The target is a YbhB/YbcL family Raf kinase inhibitor-like protein from Actinomycetota.

Target sequence: MRRVATITLSCLLLMVVGGCRNDGRALRPATPDQTESISVPIPSSTDDPTFVDPDGIDDAVTSTITLPPAAPVLLVTAPWRTGAAIDARYTCDGLNVSPALSWSAAPAGTVEIAITLSDLDAPGFAHWVIAGIPPQSIALDEATVPLDAYEATNGLDDIGYTGPCPPAGSTHRYAITVHYLDNATGLDNGTPATELIAAITSAQTASAEVTGTFSRN

Starting minibinder sequence: QRPFGELPEELRELLRIAYNFFRDMRNGAPVTPEEYEAINAYVRRELARLGVTPAEFRNELRAHRPALAAE

All structures and binding outcomes described here were computed, and none was measured in an experiment.

## Trial 1: E13A

Predicted affinity fell when the starting design received E13A. On the binder's first helix, E13 had formed a salt bridge with target R2. Alanine made no steady contact, and the binder adopted a different pose, suggesting that the charge pair had helped to position it. The edit was dropped.

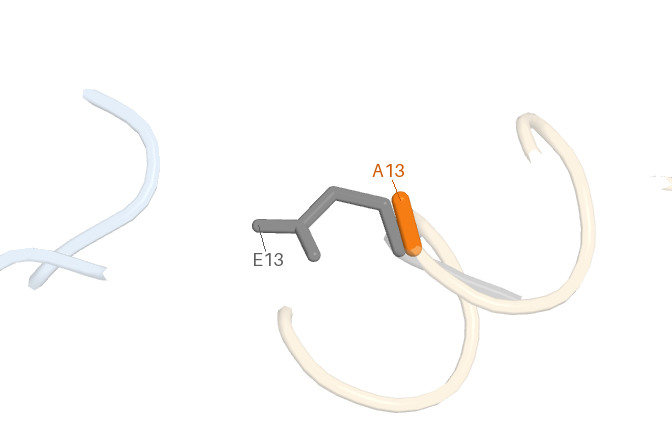
E13A is shown with the old side chain gray and the new one orange; target residues, otherwise blue, are too distant to appear. Only one of the repeated predictions is pictured each time, with dashes for its possible hydrogen bonds; the text goes by what most predictions agree on, which may be fewer bonds.

## Trial 2: P33A+Y36R

With P33A+Y36R, predicted affinity fell sharply, and neither edit was kept. On the second helix, P33 had rested against target Q136 and I138, while Y36 lay against target P134 and S137 and hydrogen-bonded to target D148. The variant could not be placed reliably on the target. Losing either ring may have spoiled the fit, even though arginine could in principle pair with an aspartate.

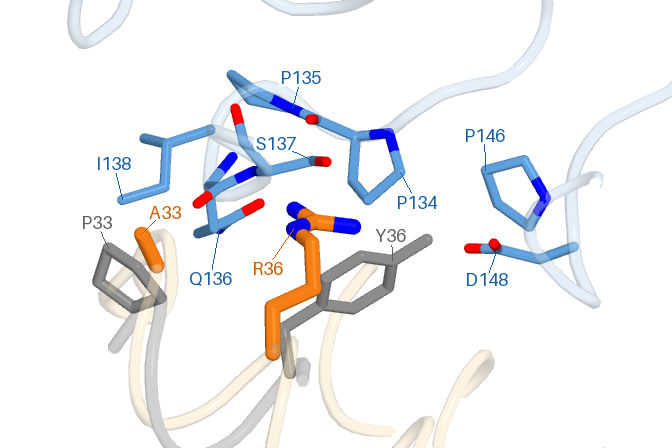
P33A+Y36R is overlaid on the earlier pose, near target P134, Q136, S137, I138 and D148.

## Trial 3: I39L

I39L left predicted affinity about the same and was not adopted. Neither side chain at this second-helix position made steady contact with the target. As the pose shifted, binder R26 gained a salt bridge to target D148, but binder P33 parted from target Q136, and binder Y36 and N40 lost their hydrogen bonds to the target. The gain and losses may have cancelled out.

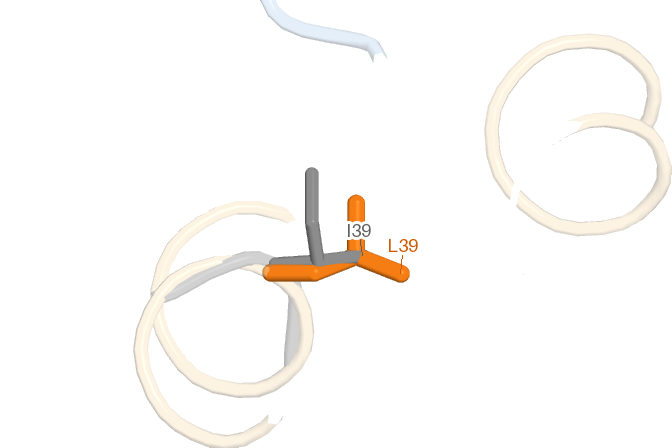
I39L is shown in the new pose, with no target residue near enough to draw.

## Trial 4: E34N+E35N

A large fall in predicted affinity followed E34N+E35N, and the pair was discarded. Neither second-helix glutamate had held a steady target contact, yet the variant had no dependable pose. The contacts did not explain this, although the edits removed negative charge and introduced asparagine, a relatively poor helix former.

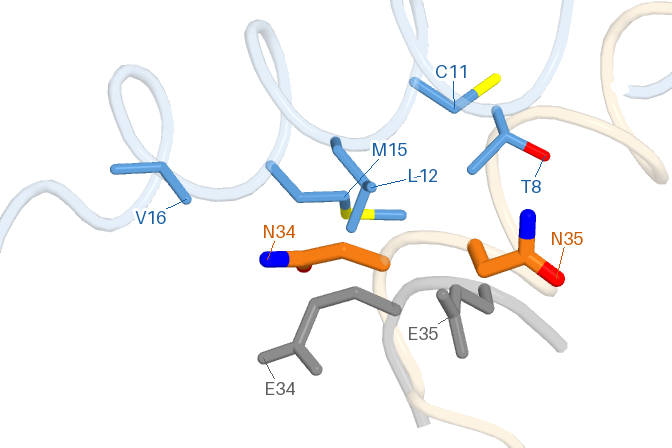
E34N+E35N is overlaid on the earlier pose, beside target T8, C11, L12, M15 and V16.

## Trial 5: E35L+Y36Q

Predicted affinity fell steeply with E35L+Y36Q, so the starting design stayed in place. No reliable pose emerged. Glutamine can form hydrogen bonds, but lacks the ring that binder Y36 had laid against target P134 and S137. That was a plausible cause, although the loss of binder E35 could also have mattered.

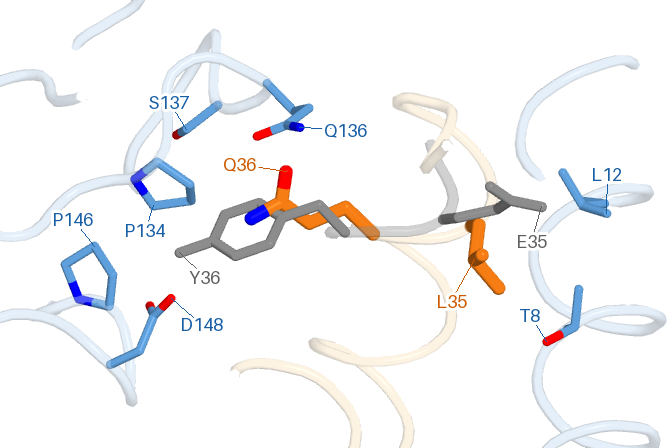
E35L+Y36Q appears on the earlier pose, with target residues including L12, P134, S137 and D148.

## Trial 6: E35H+R62S

E35H+R62S made predicted affinity fall sharply and was set aside. On the third helix, R62 had lain against target D188 and formed a salt bridge with it, which short, neutral serine cannot do. The variant's placement was uncertain, and the effect of losing that bridge could not be separated from that of replacing binder E35.

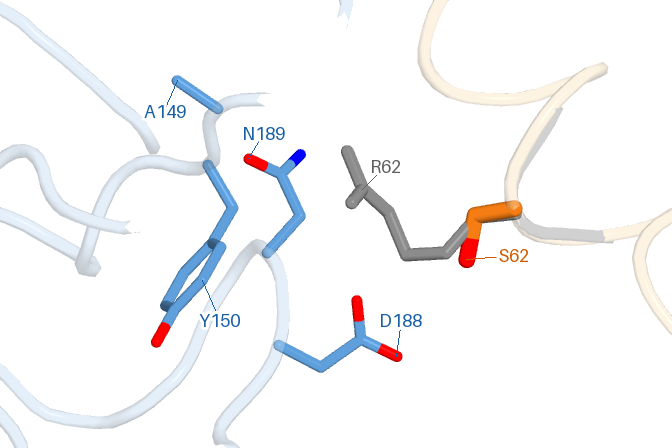
R62S is overlaid on the earlier pose, near target A149, Y150, D188 and N189.

## Trial 7: E34G+Y36F

After E34G+Y36F, predicted affinity fell far below that of the starting design, and both edits were dropped. The variant had no trustworthy pose. Phenylalanine preserved the ring of binder Y36 but lacked the hydroxyl that had bonded to target D148, while glycine may have loosened the second helix. Either could have contributed.

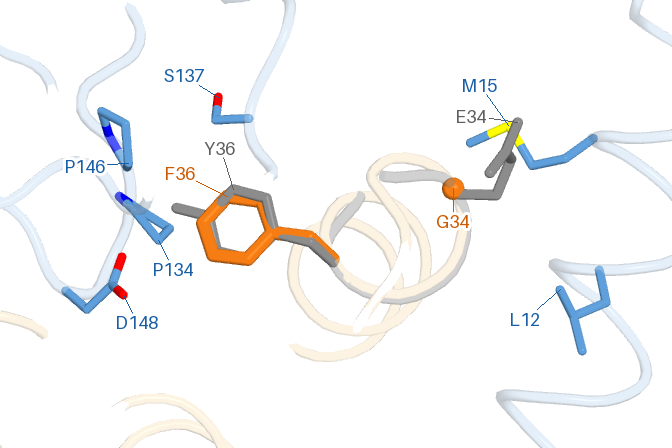
E34G+Y36F appears on the earlier pose, with target residues including M15, P134, S137 and D148.

## Trial 8: N27R

Predicted affinity rose with N27R, making this variant the best design so far. Neither residue at this first-helix position contacted the target steadily, so the benefit was probably indirect. In the shifted pose, binder R26 gained a salt bridge to target D148, while binder P33 lost contact with target Q136. The same bridge had appeared with I39L, but this time the hydrogen bonds from binder Y36 and N40 survived, which may explain the difference.

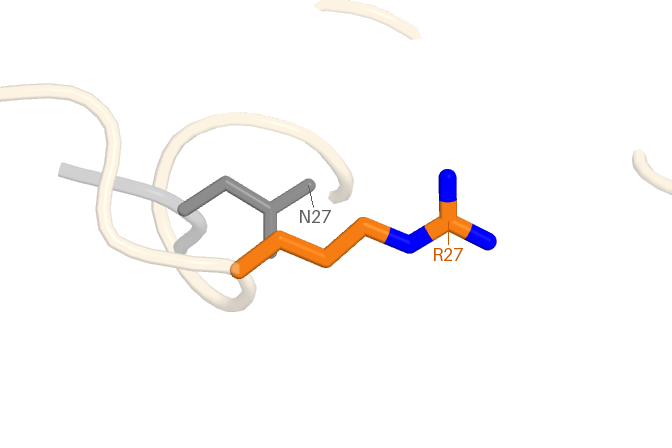
N27R is shown close up, with no target residue within drawing range.

## Trial 9: R2Y+A55D

Adding R2Y+A55D to the N27R design caused predicted affinity to fall, and the pair was not kept. Binder position 2, in a loop, and position 55, on the third helix, had no steady target contact before or after. However, the pose moved, and binder N40 lost both its packing and its hydrogen bond with target L147, a possible source of the decline.

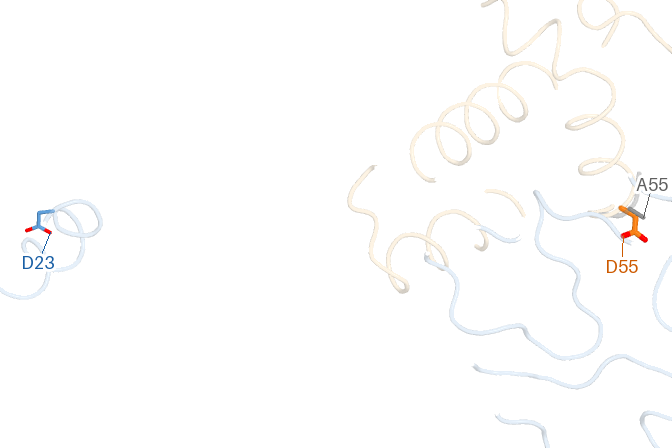
A55D is shown beside target D23.

## Trial 10: E34A+N40Q

E34A+N40Q brought a large rise in predicted affinity, and both edits joined N27R in the best design so far. On the second helix, N40 had touched target L147 and hydrogen-bonded to its backbone. Q40 retained those interactions, and added packing against target P146 and a hydrogen bond to target D148. The pose shifted, at the cost of a salt bridge between binder R58 and target E151.

Glutamine's extra methylene probably let the same amide group reach more partners. Binder position 34 made no steady contact in either form, but a contribution from helix-favoring alanine could not be excluded.

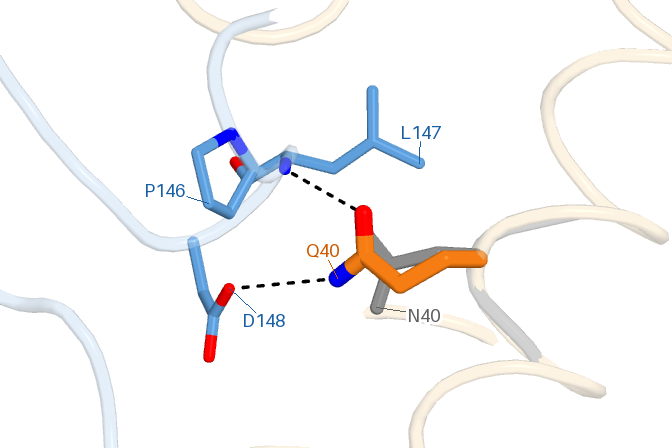
N40Q is shown in the new pose with target P146, L147 and D148.

## Trial 11: Y36F

On its own, Y36F made predicted affinity fall steeply, and tyrosine was retained. Binder Y36 had nestled against target P134, S137 and D148, hydrogen-bonding to the last. With only its hydroxyl removed, the binder could no longer be placed with confidence. This isolated one of the edits from trial 7 and suggested that the bond to target D148 was central to the interface.

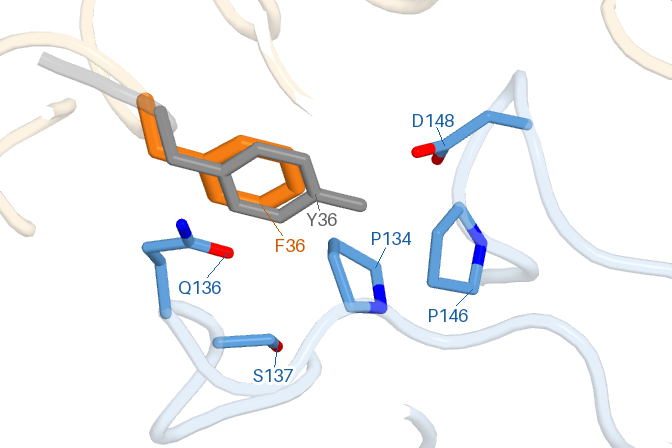
Y36F is overlaid on the earlier pose, among target P134, Q136, S137, P146 and D148.

## Trial 12: F22L+A38E

Predicted affinity fell a long way with F22L+A38E, which was discarded. On the first helix, F22 had covered target L147 and D148, whereas leucine reached only D148. On the second helix, the new E38 merely grazed target V17, where alanine had made no steady contact. The pose shifted, and binder Q40 lost its hydrogen bond to target D148. The broad aromatic ring may have supported that arrangement, though neither edit was tested alone.

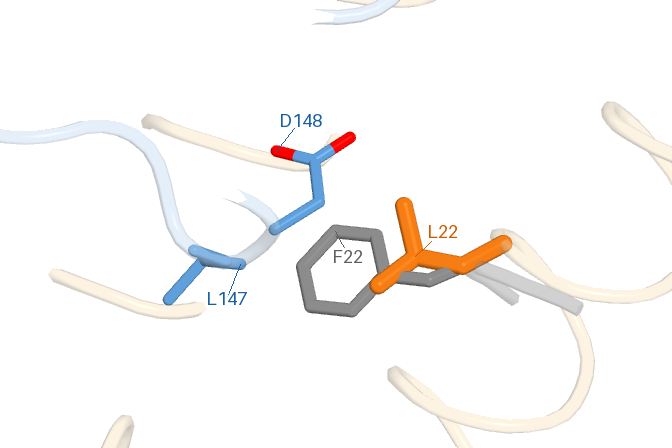
F22L is shown against target L147 and D148.

## Trial 13: N20Q+R26Y

The outcome of N20Q+R26Y was a large fall in predicted affinity, so neither first-helix edit was carried forward. Binder position 20 remained without a steady contact. Binder R26 had formed a salt bridge with target D148; tyrosine instead hydrogen-bonded to that residue and to the backbone of target G132, and leaned on target P134. The shifted pose also restored the bridge from binder R58 to target E151. New contacts thus did not ensure improvement, perhaps because a positive charge near target D148 was worth more.

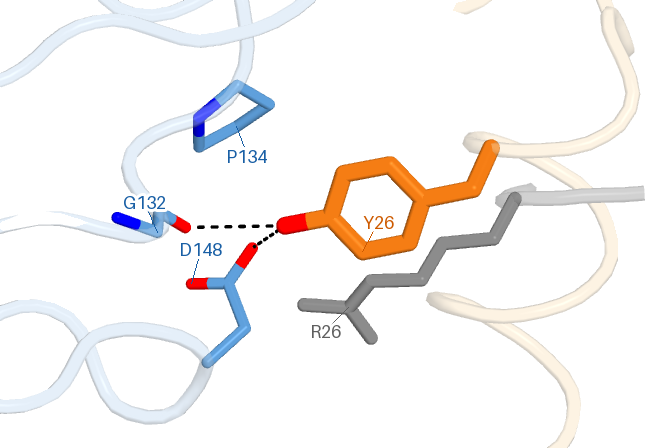
R26Y is shown with target G132, P134 and D148.

## Trial 14: R44W+R62T

With R44W+R62T, predicted affinity fell heavily, and both arginines were kept. On the second helix, R44 had hydrogen-bonded to the backbone of target V145, whereas tryptophan lay against target T144 in a shifted pose. Binder R62, which by then rested on target N189, gave way to a threonine that only brushed target D188. Both edits removed a long, positively charged side chain, which probably suited this acidic surface better.

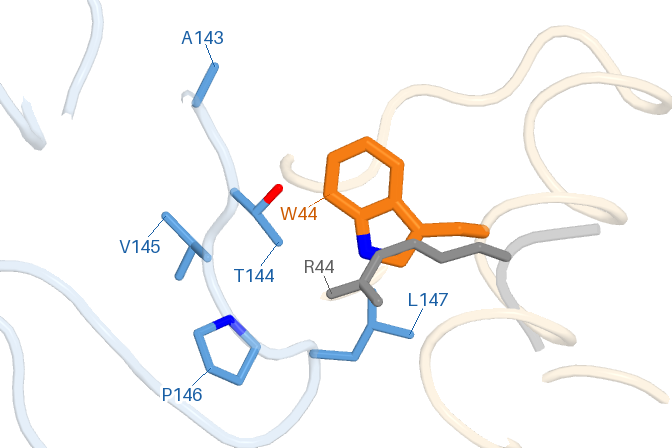
R44W is shown alongside the target stretch from A143 to L147.

## Trial 15: E60D+R65E

Predicted affinity rose after E60D+R65E, and both third-helix edits entered the best design so far. Binder position 60 had no steady contact in either form. Binder R65 had skimmed target D188, while E65 made no lasting contact. The pose shifted, but the contacts offered no clear reason for the gain.

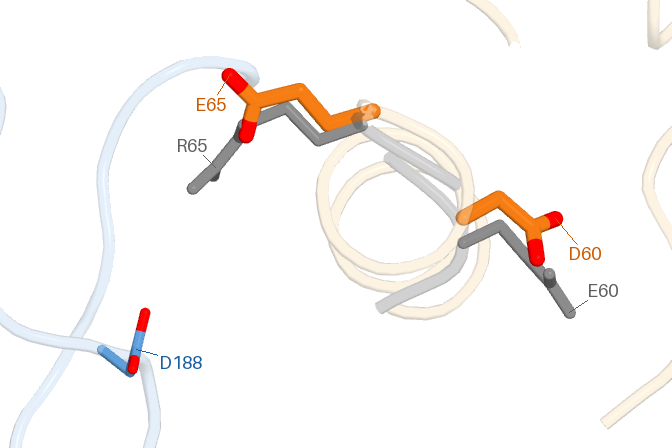
E60D+R65E is shown with target D188.

## Trial 16: E37D

Predicted affinity held roughly steady with E37D, which was not taken forward. On the second helix, E37 had made only glancing contact with target S137, I138 and A139. The shorter aspartate lost these as the pose shifted, suggesting that they had contributed little.

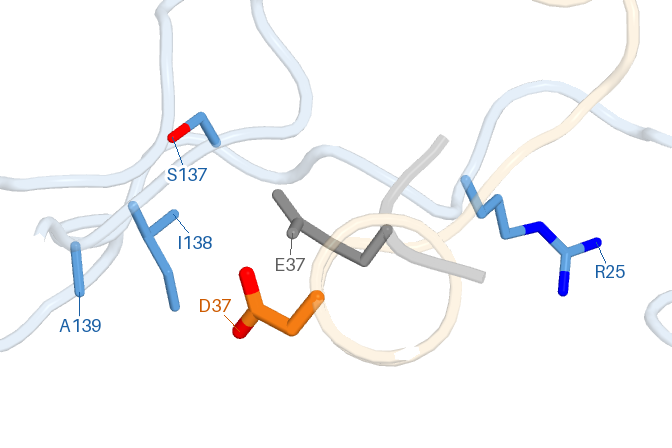
E37D is shown near target R25, S137, I138 and A139.

## Trial 17: N20S

N20S left predicted affinity essentially unchanged, and the best design so far stayed as it was. The pose moved, but neither asparagine nor serine engaged the target steadily. This first-helix position appeared to tolerate a smaller polar side chain.

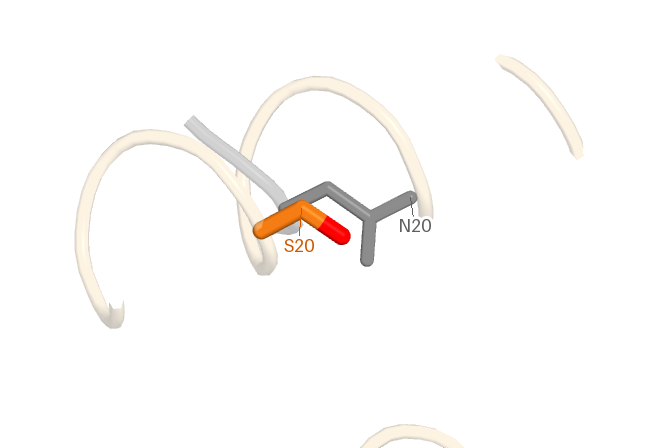
N20S is shown with no target residue close enough to include.

## Trial 18: E35W+R58V

E35W+R58V produced a steep fall in predicted affinity and was rejected. By this stage binder E35 lay against target L14, while R58, on the third helix, stretched across target V145 and L147. The variant yielded no reliable pose. Valine may have been too short to replace arginine's packing, or tryptophan too bulky for its site.

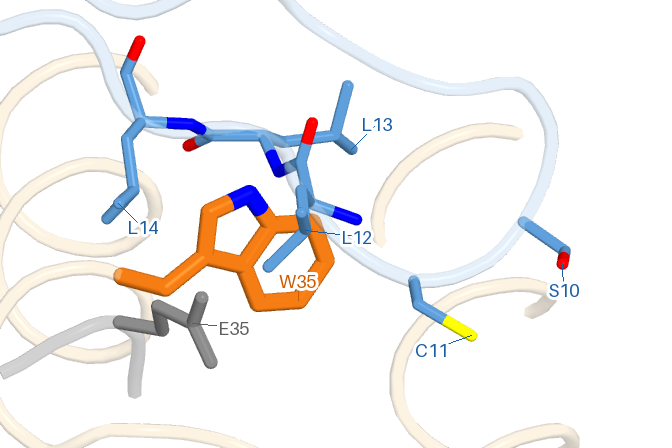
E35W is overlaid on the earlier pose, beside the target stretch from S10 to L14.

## The resulting design

The best design overall came from trial 15 and carried N27R+E34A+N40Q+E60D+R65E. Its predicted affinity was far above that of the start, and its interface was modelled with confidence.

Final sequence: QRPFGELPEELRELLRIAYNFFRDMRRGAPVTPAEYEAIQAYVRRELARLGVTPAEFRNDLRAHEPALAAE

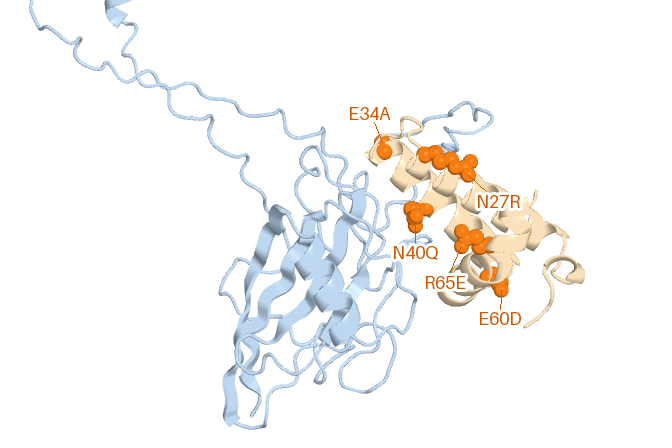
The whole final complex is shown with the target pale blue, the binder pale orange and the side chains of N27R+E34A+N40Q+E60D+R65E as orange spheres.

## What this target wants from a binder

The predictions favored a binder that surrounded target L147 and D148 with close packing and well-placed hydrogen bonds. The clearest requirement was tyrosine, with its hydroxyl, at binder position 36. The favored design also had glutamine at position 40, long enough to reach both the backbone of target L147 and target D148, with aromatic F22 and aliphatic V43 of the binder covering target L147.

Around this center, the predictions favored long, positively charged side chains: binder R44 at the backbone of target V145, binder R58 across target V145 and L147, and binder R62 at target D188. Support for each came from paired edits. Arginine at binder position 27 helped without a steady contact, and keeping binder R26 also appeared preferable, although its salt bridge was not among the final contacts. Binder M25, V31 and P33 supplied nonpolar packing around target P134, Q136 and I138, while binder F21 and E35 met target L13 and L14, respectively.

The predictions argued against removing the hydroxyl of binder Y36 or trimming binder E13 to alanine and, less certainly, against shrinking binder F22 or replacing the interface arginines. Every variant that changed binder E35 also fared far worse, though always with a second edit. Because edits away from the interface could move the pose, the computed results favored checking that the central hydrogen bonds survived each change.